# Arsenate reductase and an antibody Fv: a design review

The target is arsenate reductase (glutathione/glutaredoxin type) from Poaceae, the grass family.

Target sequence: MVRGNHRLAIIDVRDEERSYQAHIAGSHHFDSGSFAARMPELVQAASGKDTLVFHCALSQVRGPTCAQMFSDYLSETKEDSGIKNIMVLERGFNGWEASGQPVCRCTDAPCKGTCC

Starting design, heavy and light chains, each numbered sequentially: VH: EVKLHQSGAELVNPGASVKISCKAPGYNLNLNTIEWVKQRPGHGLEWIGEIYPGSGSTNYNEKFKDKATFTADTSSNTAYMQLSSLTSDDSAVYYCAKNGPLYWGQGTTVTVSS VL: DIELTQSPSSMYASLGERVTITCKASQDIENELNWFQQKPGKSPKTLIYHSSNLKDGVPSRFSGSGSGQDYSLIISSLEFEDMGIYYCLQLYNYPLTFGGGTKLELK

The predicted pose of the binder on its target:
């Protein structure tokens, strides 16, 4: 478990699943279907962070795709975002839940991380 | 377009080992999972397992955990699969694939001589 | 392990025909299903991911649909280059598993 690292944000790129499954507490939902258009919004949401961890269900397709897209975006814009690490959560949300890690079912947007 | 380049065909003796490489030039393997897949006529497609090259973490199909070993070298953007104690059942085409088999390598044929 | 059953195992179709290939999972896989094509002697080529998302560069005549346990690959108007074997793959849970394939041949 990534303990309370205030410089780390978890980016959930699941699509419809977010509406009926649990999620990782404090995670930010940037669905893969709209991800490209919302990358400027993600820069703002990641203010003060140096590490972003992307995930989808098993982190096989959508997670790595969005992570690479955002990495390219930061390189192309030459914005000083402060982001030093872009990573992908191994085994995704499904692995997180199956390993007994804490999940949240709140409807807050964004999740405040206090509802578990 | 992502292009995965696998090492060439192998003809090997029973009981030997073989190491197949999978290179993804121009791409950051640190963000990706590399999947390994076996294909034989009449046996369809079988998932061998995966490696996360960034961490070196592996996840094996139980069927193959004593047969296959995955490694990766992120500095060269190359993943490897070693197959050990080869038998005729190991004769197959082996694929690597990236991004939850979104991009596939060209395949490596392994033939175990009789 | 999650089993994927494809239907039909083989079929003939004419140019311009609408083709539907199905994949049934042994449990709900929540749209975590890819479709790929393999032509004789060639490596696989992924067409669809997450049930309905068309991979970049894949012709728009291909589409995917479904939910829960039941998924379909649709070719709206068959072209000559579409002949080959089509496979589904679930990415919902480990181990990753493949369907048995559907061989599509020109009539």
């Amino acid at each position: 478990m990534v303990r309370g690292n205030h410089r780390l944000a978890i980016i959930d790129v699941r699509d419809e699943e977010r509406s009926y499954q649990a999620h990782i507490a404090g995670s930010h939902h940037f669905d893969s279907g709209s991800f490209a258009a919302r990358m400027p919004e993600l820069v703002q949401a990641a203010s003060g962070k140096d590490t972003l961890v992307f995930h989808c269900a098993l982190s096989q397709v959508r997670g790595p795709t969005c992570a690479q897209m955002f990495s390219d975006y930061l390189s192309e814009t030459k914005e000083d975002s402060g982001i030093k690490n872009i990573m992908v959560l191994e085994r995704g949300f499904n692995g997180w839940e199956a390993s007994g890690q804490p999940v949240c079912r709140c409807t807050d947007a964004p999740c405040k991380g206090t509802c578990c | 377009e992502v292009k995965l380049h696998q090492s060439g065909a192998e003809l090997v003796n029973p009981g030997a080992s073989v190491k197949i490489s999978c290179k993804a030039p121009g791409y950051n393997l640190n963000l990706n999972t590399i999947e390994w897949v076996k294909q034989r006529p009449g046996h369809g497609l079988e998932w061998i397992g995966e490696i996360y090259p960034g961490s070196g973490s592996t996840n094996y199909n139980e069927k193959f955990k004593d047969k296959a070993t995955f490694t990766a070298d992120t500095s060269s953007n190359t993943a490897y699969m070693q197959l050990s104690s080869l038998t005729s059942d190991d004769s197959a085409v082996y694929y690597c694939a990236k991004n939850g088999p979104l991009y596939w390598g060209q395949g490596t044929t392994v033939t175990v001589s009789s | 392990d999650i089993e994927l059953t494809q239907s039909p195992s083989s079929m003939y179709a004419s140019l311009g025909e609408r083709v539907t290939i199905t994949c049934k999972a042994s449990q709900d896989i929540e749209n975590e299903l890819n479709w790929f094509q393999q032509k004789p002697g060639k490596s696989p080529k992924t067409l669809i991911y997450h049930s309905s998302n068309l991979k970049d560069g894949v012709p728009s005549r291909f589409s995917g649909s479904g939910s829960g346990q039941d998924y379909s690959l649709i070719i709206s108007s068959l072209e000559f280059e579409d002949m080959g074997i089509y496979y589904c793959l679930q990415l919902y849970n480990y181990p990753l598993t493949f369907g048995g394939g559907t061989k599509l041949e020109l009539k």

Both the structures and the effects on binding described here are computed, best read as reasonable estimates from a structure prediction model; nothing has been measured.

## 1. Heavy N59E

The first variant changes one residue in CDR-H2 of the starting design, which is the current lead. Heavy N59 lies against target R91 and hydrogen-bonds to it. The replacement puts a negatively charged side chain in the same place.

The N59E variant is thought to leave this binder just as able to bind the target, so the lead stays as it is. In the model, E59 still lies against R91 and now forms a salt bridge with it, while light Y49 picks up contact with R62. A charge pair probably does here much the same work as the hydrogen bond it replaces.

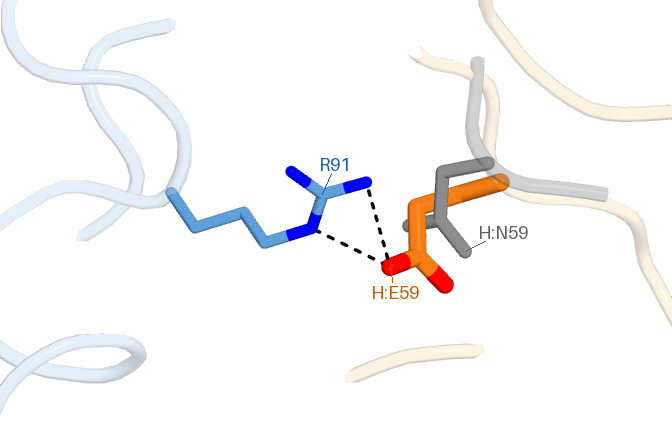
Heavy N59E beside target R91, with the old side chain in gray, the new one in orange and the target in blue. Dashes in these pictures mark polar contacts in a single prediction; the discussion ignores those that don't recur across predictions.

## 2. Light E30R

Light E30, in CDR-L1, hydrogen-bonds to target Q21. This replacement swaps its negative charge for a positive one on a longer side chain.

With E30R, this binder is predicted to grip the target much worse, and the lead is unchanged. The model gives no trustworthy placement for R30, so there are no new contacts to read. Charge alone does not account for the drop, since the target's acidic E16 and E17 are close by and might have suited an arginine.

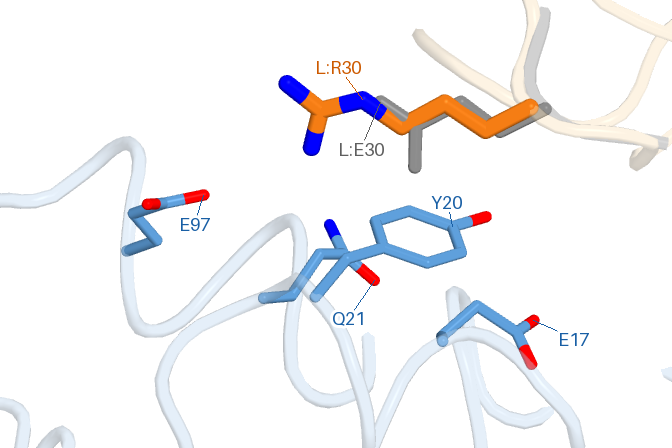
Light E30R, drawn with target residues E17, Y20, Q21 and E97.

## 3. Heavy E35L

Heavy E35 sits in CDR-H1 and hydrogen-bonds to target Q60. Leucine removes both the charge and the ability to make that bond.

From what the model says, E35L likely enhances binding, and L35 is carried forward in the current lead. L35 itself has little contact with Q60. The gains are next door in CDR-H3, where the N99 side chain now hydrogen-bonds to Q60 and to the backbone of S59, and also lies against Q60. Heavy L102 gives up its contact with V61. One plausible reading is that a charge at position 35 costs more than its single hydrogen bond returns.

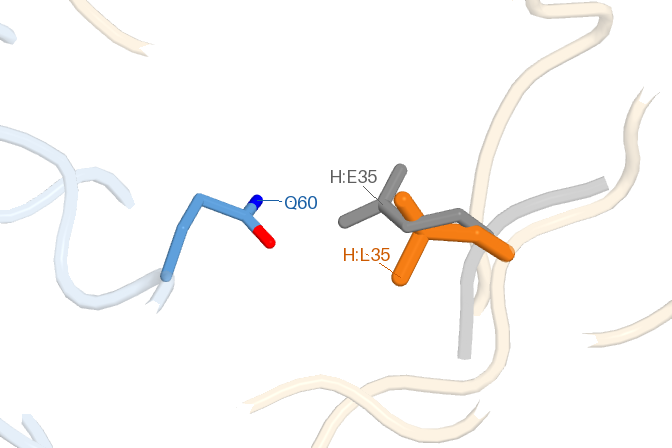
Heavy E35L, drawn with target residue Q60.

## 4. Light Y92V

Light Y92 is in CDR-L3. Its one listed contact is a hydrogen bond from its own backbone to target N94, which does not depend directly on the side chain. The replacement trades a large aromatic for a small aliphatic residue.

The Y92V variant is thought to leave this binder better able to bind the target, and V92 joins L35 in the current lead. The backbone hydrogen bond to N94 is still there and no other contact changes, so the contacts do not explain the improvement.

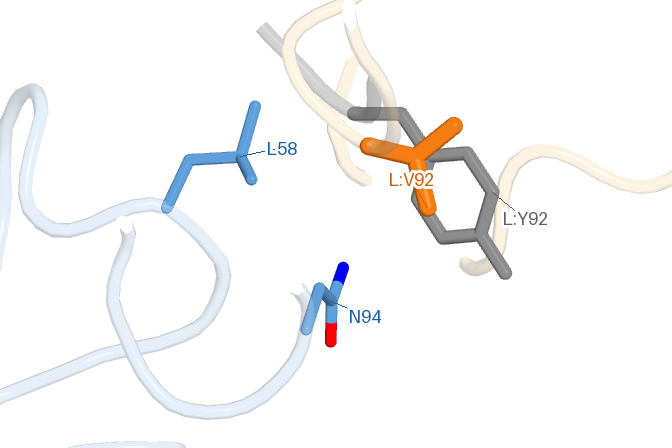
Light Y92V, drawn with target residues L58 and N94.

## 5. Heavy N99T + light S51A + light V92Y

Three replacements arrive together. Heavy N99 makes the hydrogen bonds to Q60 and the S59 backbone described above. Light S51, in CDR-L2, has no steady contact with the target. Light V92 holds N94 through its backbone, and V92Y restores the starting residue.

With these three replacements, this binder is predicted to grip the target worse, and the lead stays put. T99 still lies against Q60 but makes neither hydrogen bond; A51 touches nothing, and Y92 keeps the backbone bond to N94. Losing the asparagine's amide is the visible cost, though the return to Y92 may contribute, and this variant cannot separate them.

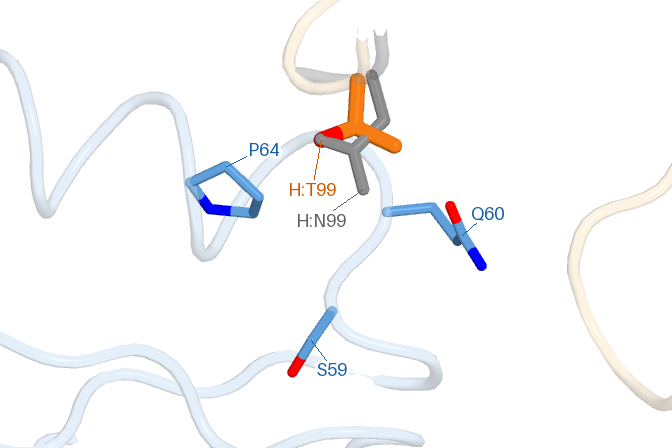
Heavy N99T, drawn with target residues S59, Q60 and P64.

## 6. Heavy S55L

Heavy S55, in CDR-H2, hydrogen-bonds to target E90. Leucine is larger and has no polar group to offer.

From what the model says, S55L likely diminishes binding, so S55 remains in the lead. L55 makes only slight contact with E90, and the hydrogen bond is gone. A greasy side chain is probably a poor partner for a charged glutamate.

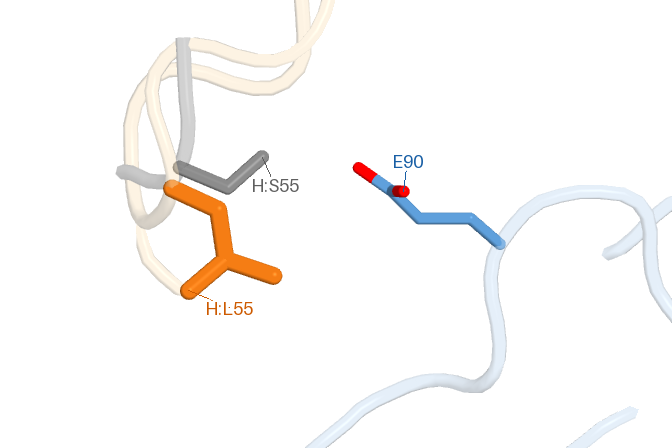
Heavy S55L, drawn with target residue E90.

## 7. Heavy L31F + heavy G100N + light E32D

Heavy L31, in CDR-H1, nestles among A67, Q68, I86, M87 and V88 of the target. Heavy G100, in CDR-H3, hydrogen-bonds through its backbone to the backbone of Q60 and to T65. Light E32, in CDR-L1, forms a salt bridge with R62 and touches A57, although it also sits near the like-charged E17.

The L31F + G100N + E32D variant is thought to leave this binder far less able to bind the target, and none of it is kept. None of the three new residues has a dependable position in the model. A side chain at G100 could disturb a tight backbone contact, but the blame cannot be assigned among three simultaneous changes.

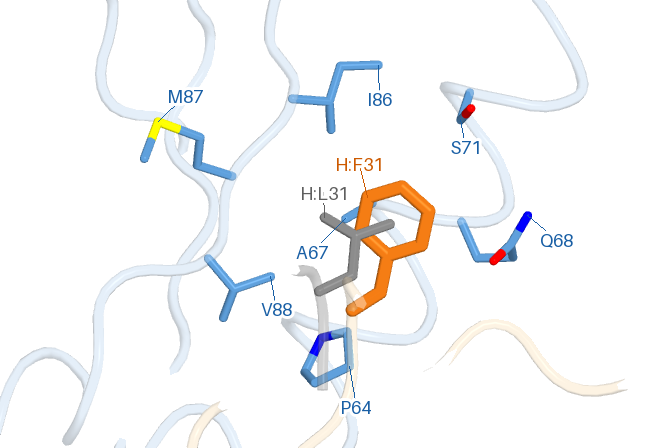
Heavy L31F, drawn with target residues P64, A67, Q68, S71, I86, M87 and V88.

## 8. Light N93D

Light N93, in CDR-L3, has only marginal contact with target L58 and N94. Aspartate is almost the same size but adds a negative charge.

With N93D, this binder is predicted to grip the target about the same, and the lead does not change. D93 keeps a faint contact with L58 and loses the one with N94. With so little contact at stake, a small effect is unsurprising.

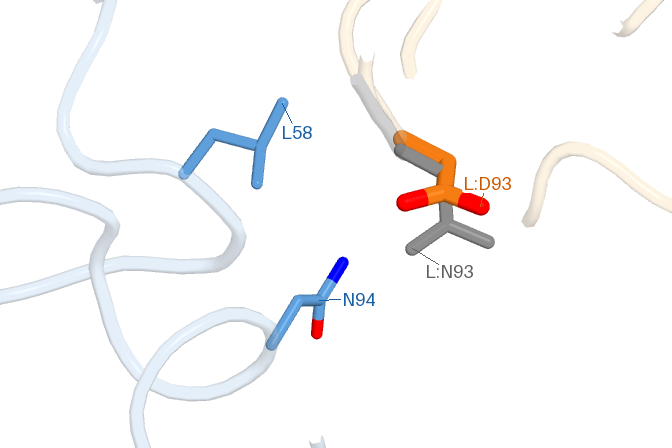
Light N93D, drawn with target residues L58 and N94.

## 9. Heavy Y52N + light N34Y + light H50W

Heavy Y52, in CDR-H2, lies against E90 and hydrogen-bonds to the backbone of R91. Light N34, in CDR-L1, scarcely reaches V61. Light H50, in CDR-L2, hydrogen-bonds to E16 and R62 and rests on R62.

From what the model says, this combination likely diminishes binding, and the lead is kept. N52 hydrogen-bonds to E90 and lies against it, but the link to R91 is lost. Y34 now covers V61. W50 lies against D15 and R62 without H50's hydrogen bonds, and heavy N99 loses its bond to the S59 backbone. More aromatic surface probably does not repay the lost polar contacts, though which replacement matters most is unresolved.

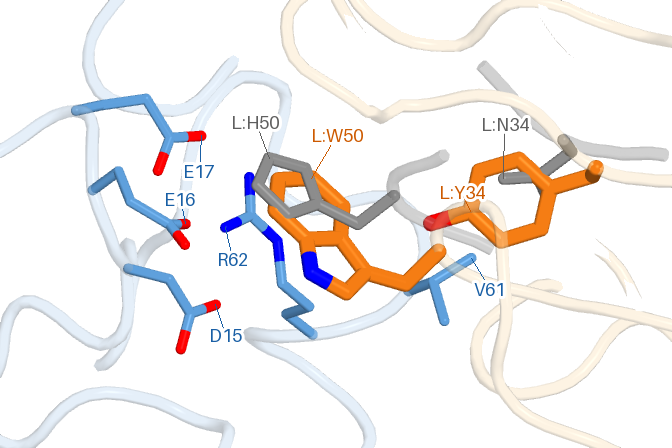
Light H50W and light N34Y, drawn with target residues D15, E16, E17, V61 and R62.

## 10. Heavy L31F + light E30G + light V92W

L31F returns with different partners. Heavy L31 still sits in its pocket of A67, Q68, I86, M87 and V88; light E30 hydrogen-bonds to Q21; light V92 holds N94 by its backbone alone.

The L31F + E30G + V92W variant is thought to leave this binder better able to bind the target, so F31, G30 and W92 enter the current lead beside L35. F31 exchanges M87 for P64 and S71 while keeping the rest of its pocket. W92 spreads over E17, Q21 and A57 and keeps the backbone bond to N94. G30 makes only faint contacts, and the N99 side chain shifts its backbone partner from S59 to Q60. The broader aromatic contacts probably help, but the three replacements are not tested apart.

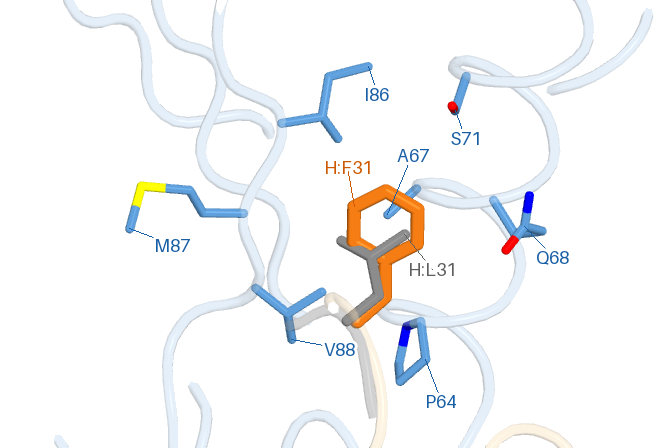
Heavy L31F, drawn with target residues P64, A67, Q68, S71, I86, M87 and V88.

## 11. Heavy E50N + heavy N59Y + light N34D

Heavy E50, in CDR-H2, hydrogen-bonds to Q60. Heavy N59 now lies against R91 without a hydrogen bond, and light N34 is still at the edge of V61.

With these replacements, this binder is predicted to grip the target far worse, and the lead stands. Y59 keeps R91 and adds a hydrogen bond to E90, W92 gains contact with N94, and D34 changes little. The visible loss is at N50, which hardly meets Q60. The shorter side chain may fall short there, but that alone need not explain so large a drop.

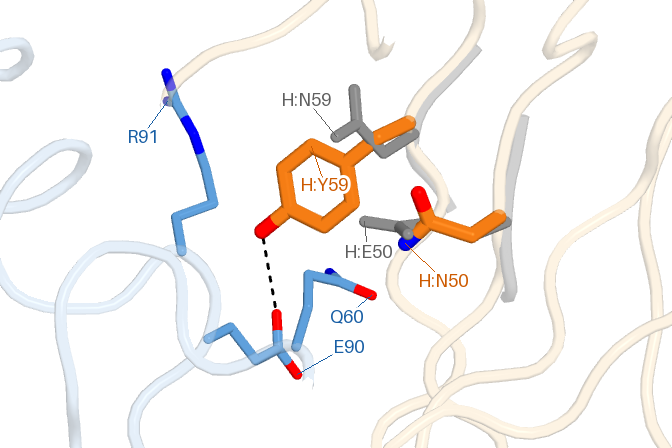
Heavy N59Y and heavy E50N, drawn with target residues Q60, E90 and R91.

## 12. Heavy Y52S

Here heavy Y52 changes alone, giving up an aromatic ring that lies against E90 and a hydrogen bond to the R91 backbone.

From what the model says, Y52S likely has no real effect on binding, and Y52 stays in the lead. S52 hydrogen-bonds to E90, while N99 loses its bond to the Q60 backbone. The new polar contact with E90 may offset what the ring provided.

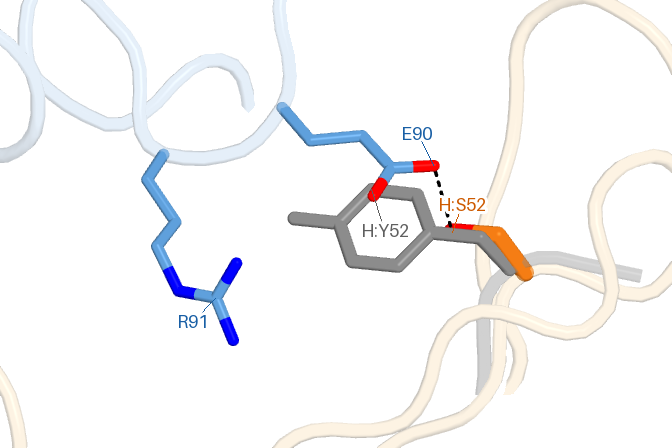
Heavy Y52S, drawn with target residues E90 and R91.

## 13. Heavy Y52R + light E32W + light W92T

Heavy Y52 has the contacts just described. Light E32 holds R62 by a salt bridge and touches A57, and light W92 covers E17, Q21 and A57.

The Y52R + E32W + W92T variant is thought to leave this binder far less able to bind the target, and it is set aside. The model places none of the new side chains reliably. Tryptophan cannot replace E32's charge opposite R62, and threonine is much smaller than W92; either could hurt, and the variant does not say which does.

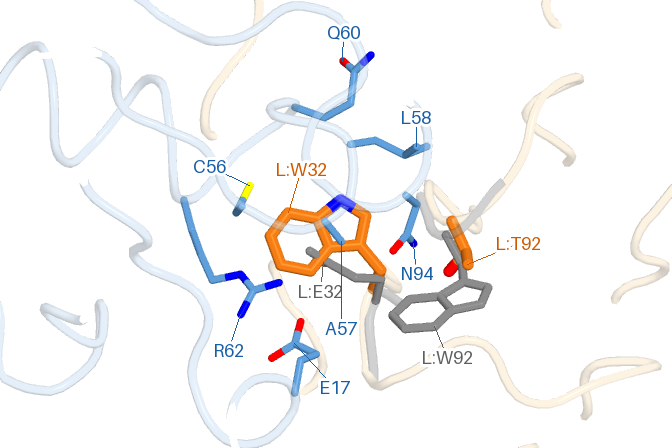
Light E32W and light W92T, laid onto the earlier design's pose, with target residues including E17, A57, R62 and N94.

## 14. Heavy T33S

Heavy T33, in CDR-H1, only grazes Q60. Serine keeps the hydroxyl and drops a methyl group.

With T33S, this binder is predicted to grip the target about the same, and the lead is unchanged. S33 grazes Q60 just as T33 did. Elsewhere, heavy P101 gains contact with V61, while Y52 and N99 lose their bonds to the backbones of R91 and Q60. The replacement is chemically mild, which fits the result.

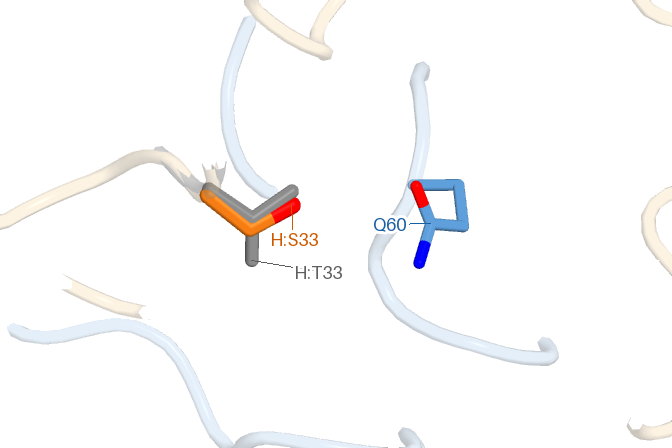
Heavy T33S, drawn with target residue Q60.

## 15. Heavy L35Y + heavy G100R + light E32D

Heavy L35 has slight contact with Q60, heavy G100 makes its backbone bonds to Q60 and T65, and light E32 pairs with R62.

From what the model says, this combination likely diminishes binding severely, and the lead is kept. Again, no new side chain has a credible position. Two of the replacements add considerable bulk near Q60, which may be hard to fit, but the contributions cannot be separated.

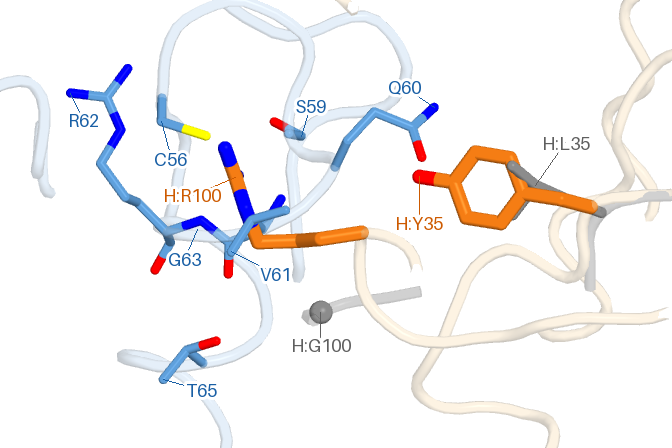
Heavy G100R and heavy L35Y, laid onto the earlier design's pose, with target residues including S59, Q60, V61 and T65.

## 16. Heavy Y52Q

Heavy Y52 again changes alone, this time to a flexible polar side chain without a ring.

The Y52Q variant is thought to leave this binder just as able to bind the target, and the lead does not move. Q52 still lies against E90 but loses the R91 backbone bond, and F31 loses V88. Keeping contact with E90 may be enough at this position.

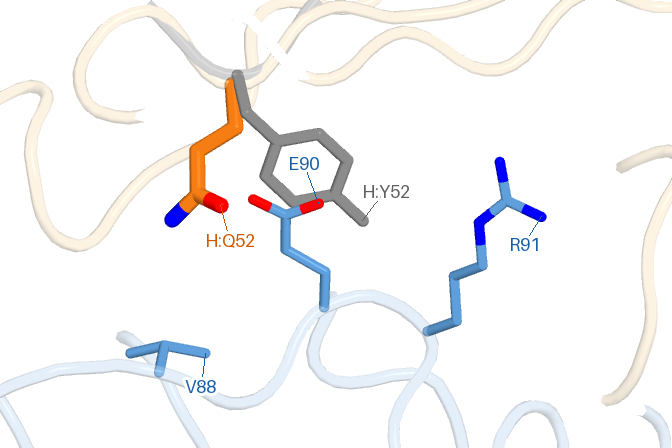
Heavy Y52Q, drawn with target residues V88, E90 and R91.

## 17. Light N93D

This replacement repeats variant 8, now on a lead that carries F31, G30 and W92. Light N93 still only skims L58 and N94.

With N93D, this binder is predicted to grip the target about the same, so N93 stays. D93 again keeps only a faint contact with L58, and the added charge seems to matter little in either setting.

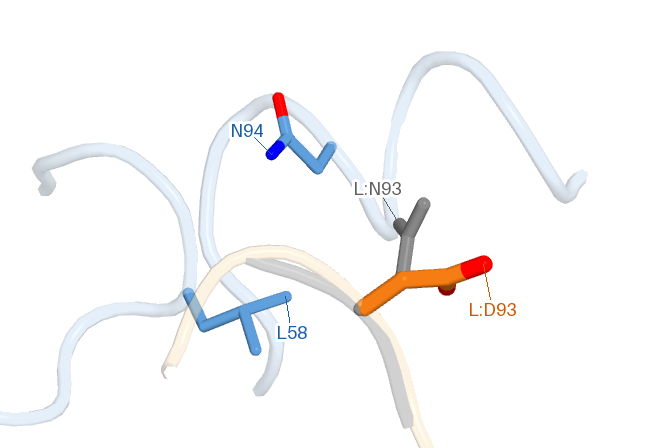
Light N93D, drawn with target residues L58 and N94.

## The final design

The overall best is the lead from variant 10, which differs from the start by heavy L31F + E35L and light E30G + Y92W. It is predicted to bind far better than the starting design.

Final design, heavy and light chains: VH: EVKLHQSGAELVNPGASVKISCKAPGYNLNFNTILWVKQRPGHGLEWIGEIYPGSGSTNYNEKFKDKATFTADTSSNTAYMQLSSLTSDDSAVYYCAKNGPLYWGQGTTVTVSS VL: DIELTQSPSSMYASLGERVTITCKASQDIGNELNWFQQKPGKSPKTLIYHSSNLKDGVPSRFSGSGSGQDYSLIISSLEFEDMGIYYCLQLWNYPLTFGGGTKLELK

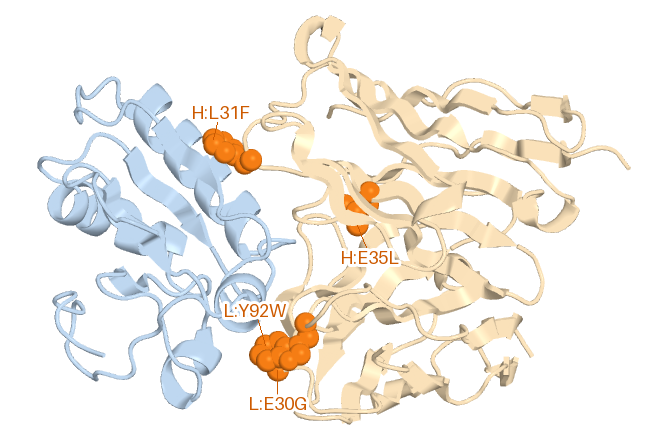
The whole final complex, with the target in pale blue, the binder in pale orange and the side chains that differ from the start as orange spheres.

## What this target wants from a binder

The predictions favor a hydrophobic side chain at heavy 31, set among P64, A67, I86 and V88. Phenylalanine appears in the best design, but also in a failed combination, so its own share is unproven.

Around Q60, they favor uncharged leucine at heavy 35, asparagine at heavy 99 and an unaltered glycine at heavy 100. Heavy E50 also bonds to Q60 and is best kept, though its only replacement came in company.

Near E90 and R91, they favor small and polar at heavy 55, where leucine alone is predicted to hurt. Heavy 52 accepts serine or glutamine and heavy 59 accepts glutamate, so these positions offer freedom rather than clear gains.

On the light chain, E32 opposite R62 and H50 between E16 and R62 look worth keeping, since every variant that changes either is predicted to do worse, always alongside other replacements. At light 92, valine beats tyrosine on its own, and tryptophan does well in combination. Arginine at light 30 is the clearest single change to avoid, while glycine is tolerated in the best design. Heavy 33 and light 93 have little influence in the changes tried.